# Side-chain swaps in a minibinder against ribonuclease P protein

The target is the ribonuclease P protein component from Sutterellaceae.

Target sequence: MTPGPGANKFPKSARILKSEDFGSVLRAQGPGSIRLGRDSVSVCAQAHKQTGLVRFGFTVGKKNVRRSVDRALVKRVMRECAREALPRMRDVCDKQGLGLDISLRYRTPLLVRNEVTVAQAKENVRRSTELAIAALFKRLKTIKLDTEVNP

Starting binder sequence: SEEDLNDAKADAKEGAESGTLTAAFVREEGREHGPRFLKVLRRLFDYFKSIGNEAAAEAIREAIRIVERMLQ

A model of the two together, with the target as the first chain:
Amino acid sequence: MTPGPGANKFPKSARILKSEDFGSVLRAQGPGSIRLGRDSVSVCAQAHKQTGLVRFGFTVGKKNVRRSVDRALVKRVMRECAREALPRMRDVCDKQGLGLDISLRYRTPLLVRNEVTVAQAKENVRRSTELAIAALFKRLKTIKLDTEVNP
Amino acid sequence: SEEDLNDAKADAKEGAESGTLTAAFVREEGREHGPRFLKVLRRLFDYFKSIGNEAAAEAIREAIRIVERMLQ
Repeated sequence: MTPGPGANKFPKSARILKSEDFGSVLRAQGPGSIRLGRDSVSVCAQAHKQTGLVRFGFTVGKKNVRRSVDRALVKRVMRECAREALPRMRDVCDKQGLGLDISLRYRTPLLVRNEVTVAQAKENVRRSTELAIAALFKRLKTIKLDTEVNP
Repeated sequence: SEEDLNDAKADAKEGAESGTLTAAFVREEGREHGPRFLKVLRRLFDYFKSIGNEAAAEAIREAIRIVERMLQ
């Protein structure tokens, strides 16, 4: 069974499309921002006012992953993980009254062809990405609990 | 593409922060993205100055000089 066009695509509405918006996430500071890392994946996230709107950006350093085909593979795996998390992330953000821009960055060498198979490399990327996203979910709950200010 | 520029932006920020920004990288991204990369570098310079990271700011200033010469 071959899925139709676009069946496995990450939706464009959930991508950080403008480089300036992406740069803002990287430079974000303060109580509405989150920075964390798990294994090979780091996260920068910034809350914003468009409630329930969740957008992702994905980067892979050329220094860490030198071959273009390998960088594409890493980004594809990270996008798959983000796509799977997107419905729940939108629901959490909607209930908390915020939107979220998220940068996922792969930050270590991949070692494919030298030490591991392509399948093992994909599993390592997937595991790191899932751990990072799980940590992000925990941080979002903490921010919600700490956001109320009553006069 | 915007996605390729995002890679370059994140790489430049990380390289400046860790002292690993190279002229080879800067020339490659300057050729690929031209004035758009120069704009990225200027925003990063202002950012590093604003947070007091003088070493990273100086690395970015040197990168700016390289790209400016390429665009003349």

Every structure and binding effect described here comes from computer prediction, not from measurement.

## 1. A10F

Problem: With the starting binder as the template, what does A10F in its first helix do?

Solution: The swap is computed to be unfavorable. A10 rests against the target's strand residues T59 and R105, whereas the variant has no reliable pose. A spot that suits a methyl group may lack room for an aromatic ring.

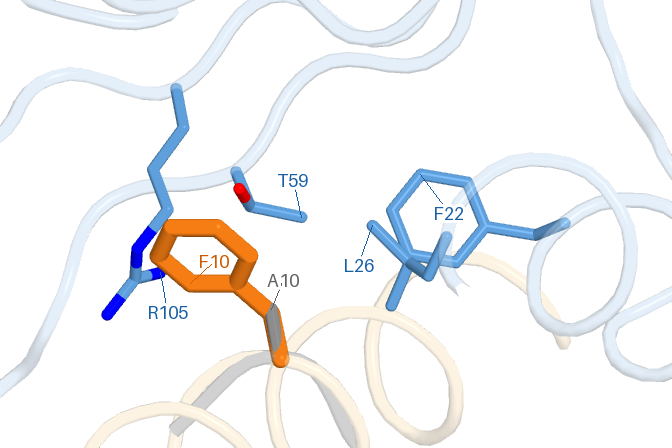
A10F overlaid on the template's pose near target F22, L26, T59 and R105, with the old side chain gray, the new one orange and target residues blue. Dashes in these pictures mark polar contacts in a single prediction; the text counts only contacts that most of the models share.

## 2. E14L

Problem: How does the binder fare with E14L, one turn further along helix 1?

Solution: This change is computed to be unfavorable. E14 forms a salt bridge with target R105, which uncharged leucine cannot do. The variant's placement is uncertain, so the missing charge pair is only a likely cause.

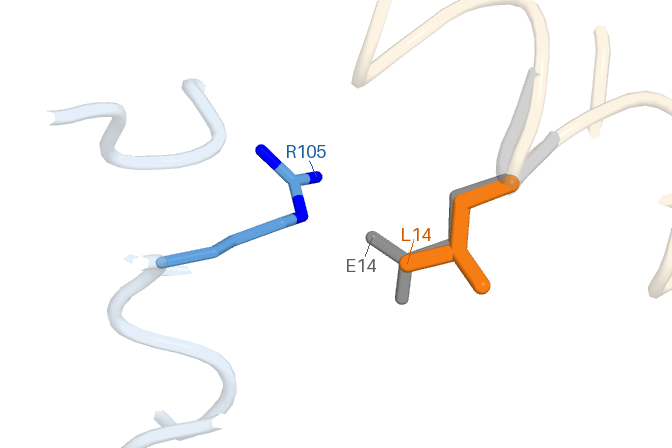
E14L overlaid on the template's pose, beside target R105.

## 3. E28N

Problem: What follows from E28N in the binder's second helix?

Solution: The computed effect is unfavorable. E28 pairs with K62 on a target loop. Asparagine is shorter and neutral, so it probably serves that lysine less well, though no dependable pose emerges to confirm this.

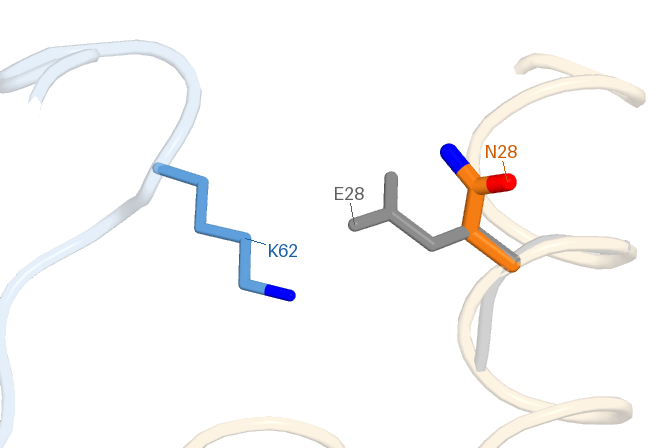
E28N overlaid on the template's pose, beside target K62.

## 4. E29S

Problem: Does E29S, at the next position in helix 2, help or hurt?

Solution: E29S is computed to be unfavorable. E29 also makes a salt bridge with target K62, and serine has neither its reach nor its charge. The variant cannot be placed with confidence, but the result suggests that the neighboring glutamate alone is not enough.

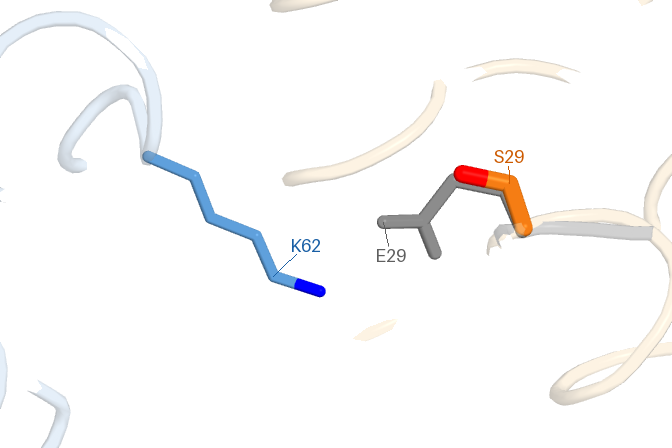
E29S overlaid on the template's pose, beside target K62.

## 5. E2N

Problem: What is the effect of E2N in the binder's N-terminal loop?

Solution: It is computed to be unfavorable. E2 hydrogen-bonds to the backbone of target S19, and the variant's binding mode is unresolved. Asparagine can also form hydrogen bonds, so its shorter reach or lack of charge may be responsible.

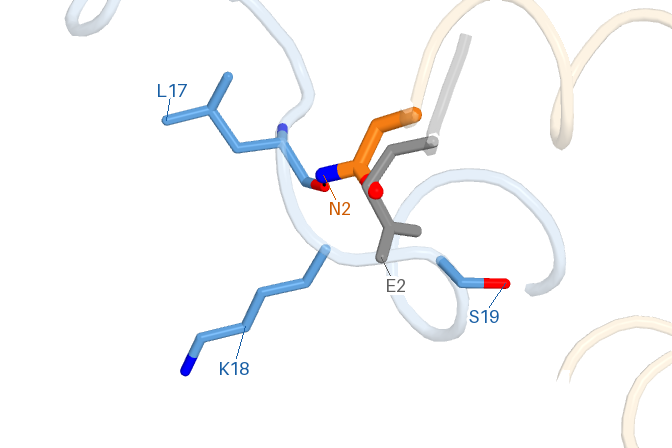
E2N with target L17, K18 and S19.

## 6. K13M

Problem: How does K13M in the binder's first helix compare with the template?

Solution: The swap is computed to be strongly favorable. K13 lies against target L26 but brings a positive charge close to target R35. Methionine keeps the L26 contact with a similarly long, neutral side chain, so relief of repulsion is a plausible explanation. The backbone of binder T20 also gains a hydrogen bond to target K63. This variant becomes the template.

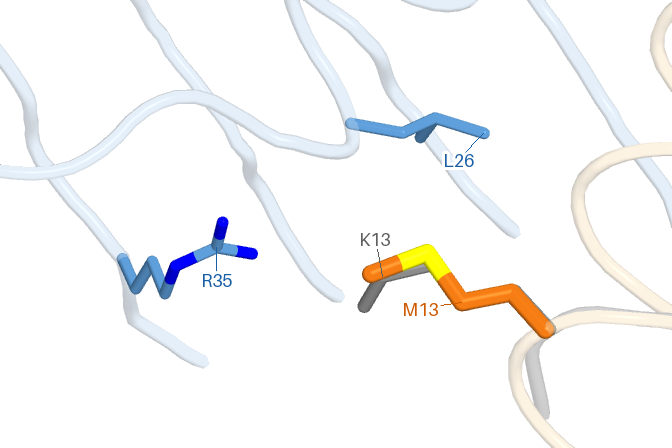
K13M with target L26 and R35.

## 7. A10M

Problem: What happens when the K13M template takes A10M in helix 1?

Solution: The variant is computed to be strongly unfavorable. Alanine's fit against target T59 and R105 gives way to an uncertain pose. Methionine is more flexible than phenylalanine, yet both do worse than alanine, which points to size as the difficulty.

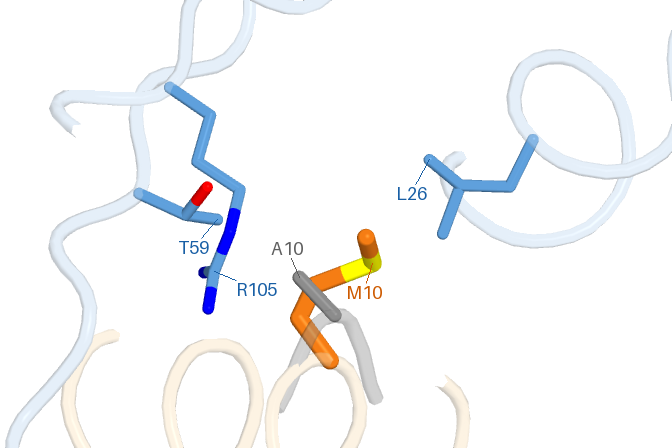
A10M with target L26, T59 and R105.

## 8. E3Y

Problem: What does E3Y do in the binder's N-terminal loop?

Solution: This swap is computed to be highly favorable. In the template, E3 forms salt bridges with target R15 and R79. Tyrosine instead lies against target K62 and R71, whose long side chains can suit an aromatic ring.

Binder E2 gains packing against target A72 and K75 and a backbone hydrogen bond to K75, while binder E32 loses a salt bridge to target K62. The benefit may therefore come from reseating the whole N-terminus. The template now carries E3Y and K13M.

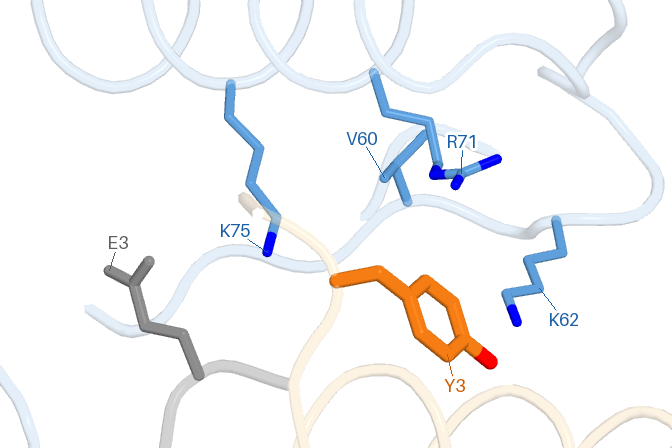
E3Y, with the old binder overlaid on the new pose, near target V60, K62, R71 and K75.

## 9. N6H

Problem: How does the binder respond to N6H, early in helix 1?

Solution: The result is computed to be markedly unfavorable. Like asparagine, histidine touches target F22, and it adds a hydrogen bond to the backbone of target I16. However, binder E2 loses its packing on target K75 and its salt bridge to R79, and binder Y3 leaves target R71. Binder K9 also comes near the like charge of target R27. The larger ring seems to gain a local bond at its neighbors' expense.

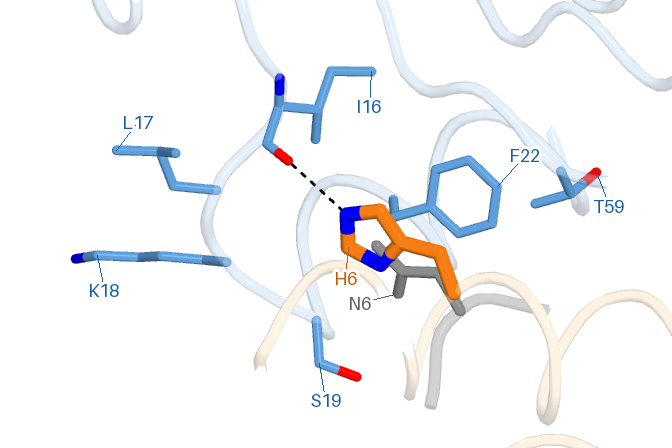
N6H with target I16, L17, K18, S19, F22 and T59.

## 10. Y3D

Problem: What comes of Y3D in the binder's N-terminal loop?

Solution: Y3D is computed to be strongly unfavorable. Aspartate trades the ring's contacts with target K62 and R71 for a salt bridge to R15 and a backbone hydrogen bond to K75. Binder E32 regains target K62, but binder E2 loses the hold on target A72 and K75 that came with tyrosine. Charge pairing here appears to be worth less than aromatic packing.

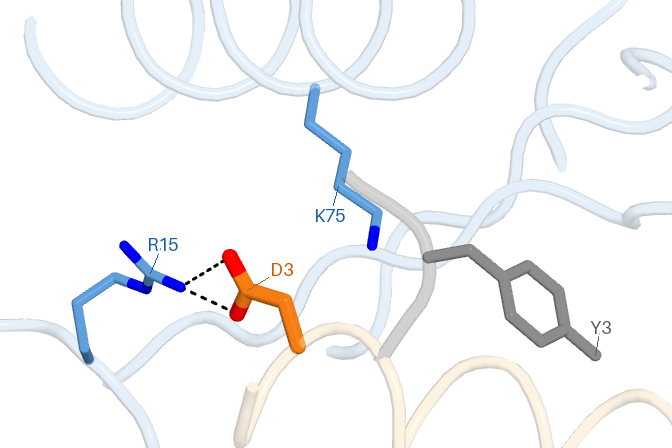
Y3D, with the old binder overlaid on the new pose, near target R15 and K75.

## 11. E14K

Problem: What does reversing a charge in binder helix 1 with E14K do?

Solution: The reversal is computed to be very unfavorable. It replaces the acidic partner of target R105 with a residue likely to repel it, and no trustworthy pose results. Together with E14L, this suggests that the position needs its negative charge.

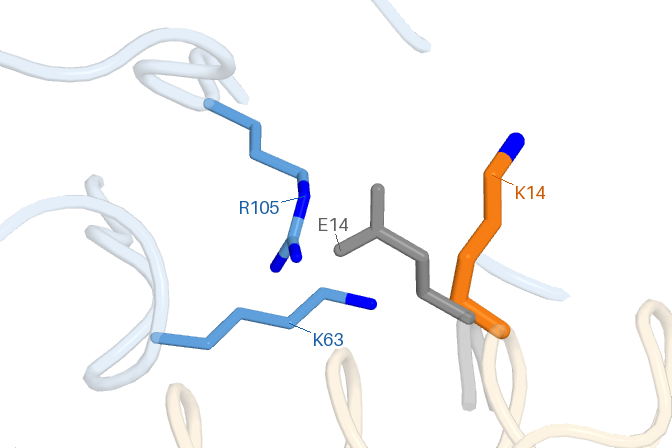
E14K with target K63 and R105.

## 12. A10E

Problem: How does A10E in the binder's first helix fare?

Solution: It is computed to be strongly unfavorable. Glutamate keeps alanine's contacts with target T59 and R105, reaches L26 and forms a salt bridge with R105. Meanwhile, binder M13 loses target L26, and binder E2 loses its K75 packing and R79 salt bridge. As with phenylalanine and methionine, added bulk is the likely problem, even with a complementary charge.

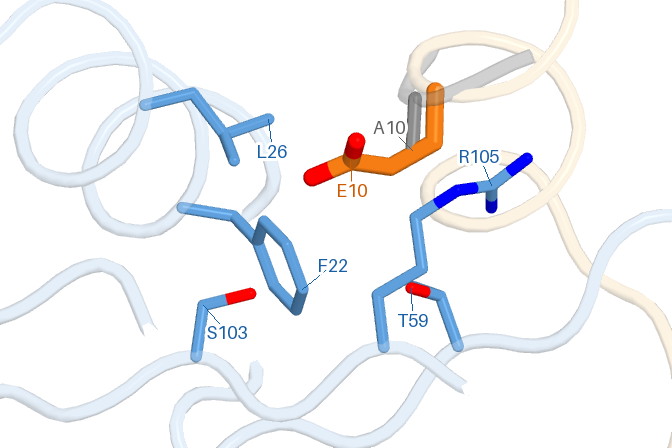
A10E with target F22, L26, T59, S103 and R105.

## 13. Y3Q

Problem: What changes with Y3Q in the binder's N-terminal loop?

Solution: The effect is computed to be highly unfavorable. Where tyrosine rests on target K62 and R71, glutamine only grazes F58 and K75. Binder E2 again loses its packing on target A72 and K75 and its backbone bond to K75. Since glutamine is neutral, tyrosine's advantage probably lies in its ring and not merely in the absence of charge.

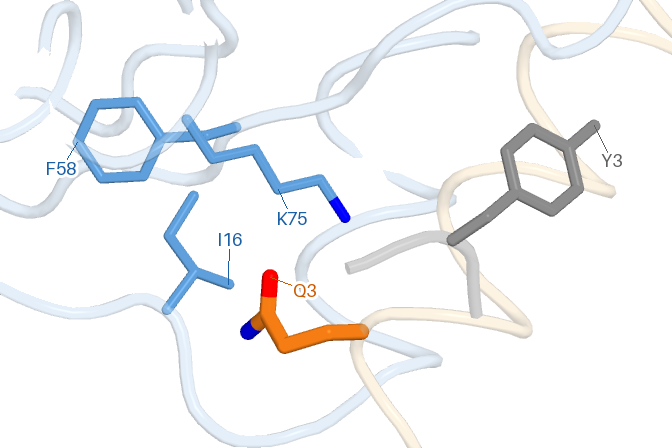
Y3Q, with the old binder overlaid on the new pose, near target I16, F58 and K75.

## 14. L5Q

Problem: What is the outcome of L5Q, near the start of binder helix 1?

Solution: This swap is computed to be very unfavorable. Both side chains merely brush target S19, so the position's own contacts do not explain the result. Elsewhere, binder Y3 gains packing and a hydrogen bond with target R15, binder E32 pairs with target K62, and binder E2 loses its hold on target A72 and K75. Leucine may help position the N-terminus indirectly.

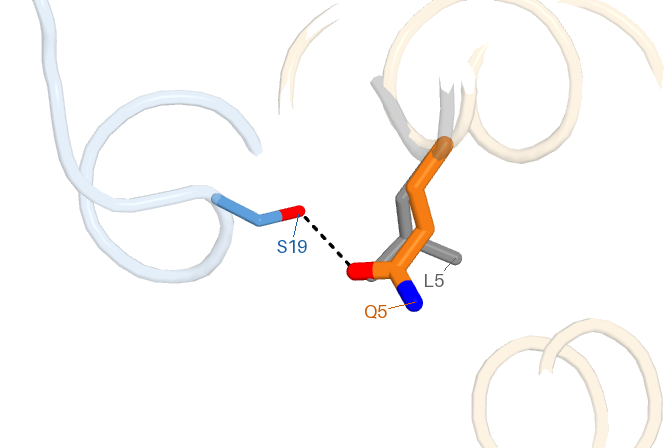
L5Q with target S19.

## 15. Y47E

Problem: How does Y47E in the binder's third helix perform?

Solution: The variant is computed to be strongly unfavorable. Y47 lies against target R27, and glutamate keeps that contact while adding a salt bridge. Yet binder K9 loses target L26, and binder E2 loses its K75 packing and R79 salt bridge. The broad ring may support the overall pose better than a charge pair does.

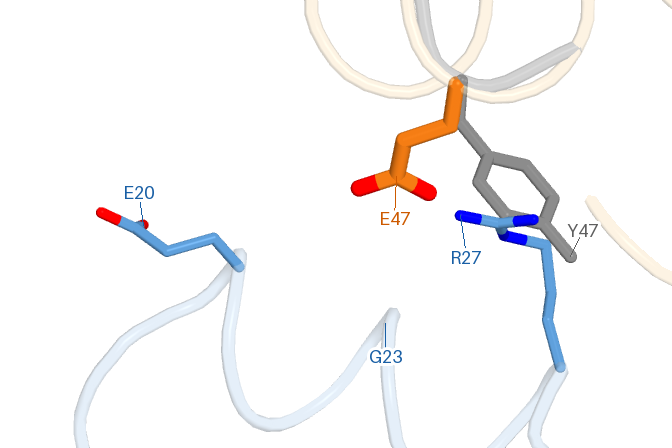
Y47E, with the old binder overlaid on the new pose, near target E20, G23 and R27.

## 16. K9Y

Problem: What does K9Y in the binder's first helix do?

Solution: The swap is computed to be favorable. K9 hydrogen-bonds to the side chain and backbone of target S19 and lies against G23 and L26. Tyrosine gives up the S19 bonds, keeps the packing and hydrogen-bonds to target R27. A neutral ring plausibly suits this helix face, where glycine leaves room and an arginine sits nearby. Binder E2 loses its packing on target K75, so that loss alone need not spoil a design. The swap joins the template.

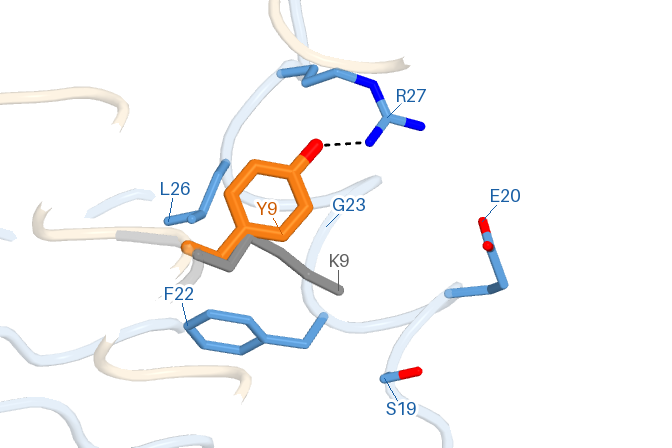
K9Y with target S19, E20, F22, G23, L26 and R27.

## The resulting design

The best design combines E3Y, K9Y and K13M. Together they are computed to be strongly favorable relative to the starting binder, and the interface is predicted with confidence.

Final binder sequence: SEYDLNDAYADAMEGAESGTLTAAFVREEGREHGPRFLKVLRRLFDYFKSIGNEAAAEAIREAIRIVERMLQ

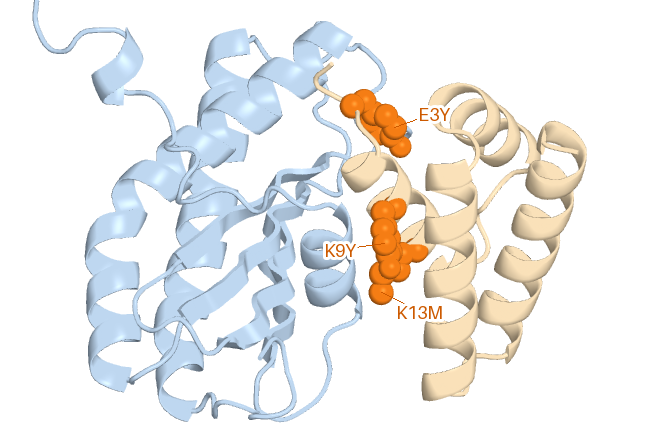
The final complex, with the target pale blue, the binder pale orange and the side chains that differ from the start as orange spheres.

## What the predictions favor for this target

The predictions favor neutral side chains with broad packing surfaces at several binder positions: Y3 against target K62 and R71, Y9 against G23 and L26, M13 against L26, and Y47 against R27. They favor a small alanine at binder position 10, facing target T59 and R105. Binder N6, on target F22, and binder E2 and L5 each do better than the one alternative tried.

Acidic residues are favored at binder E14, facing target R105, and at binder E28 and E29, facing target K62. In the final model, binder D7 and D11 also pair with target K75 and R105, binder T20 hydrogen-bonds to target K63, and binder K39 and R43 pair with target E20, though no swap tests these positions.

The predictions argue against bulk at binder position 10, positive charge at 13 or 14, and trading the rings at 3 or 47 for acids. Although this target surface is rich in lysine and arginine, a new salt bridge is not enough to improve predicted binding when packing elsewhere is lost.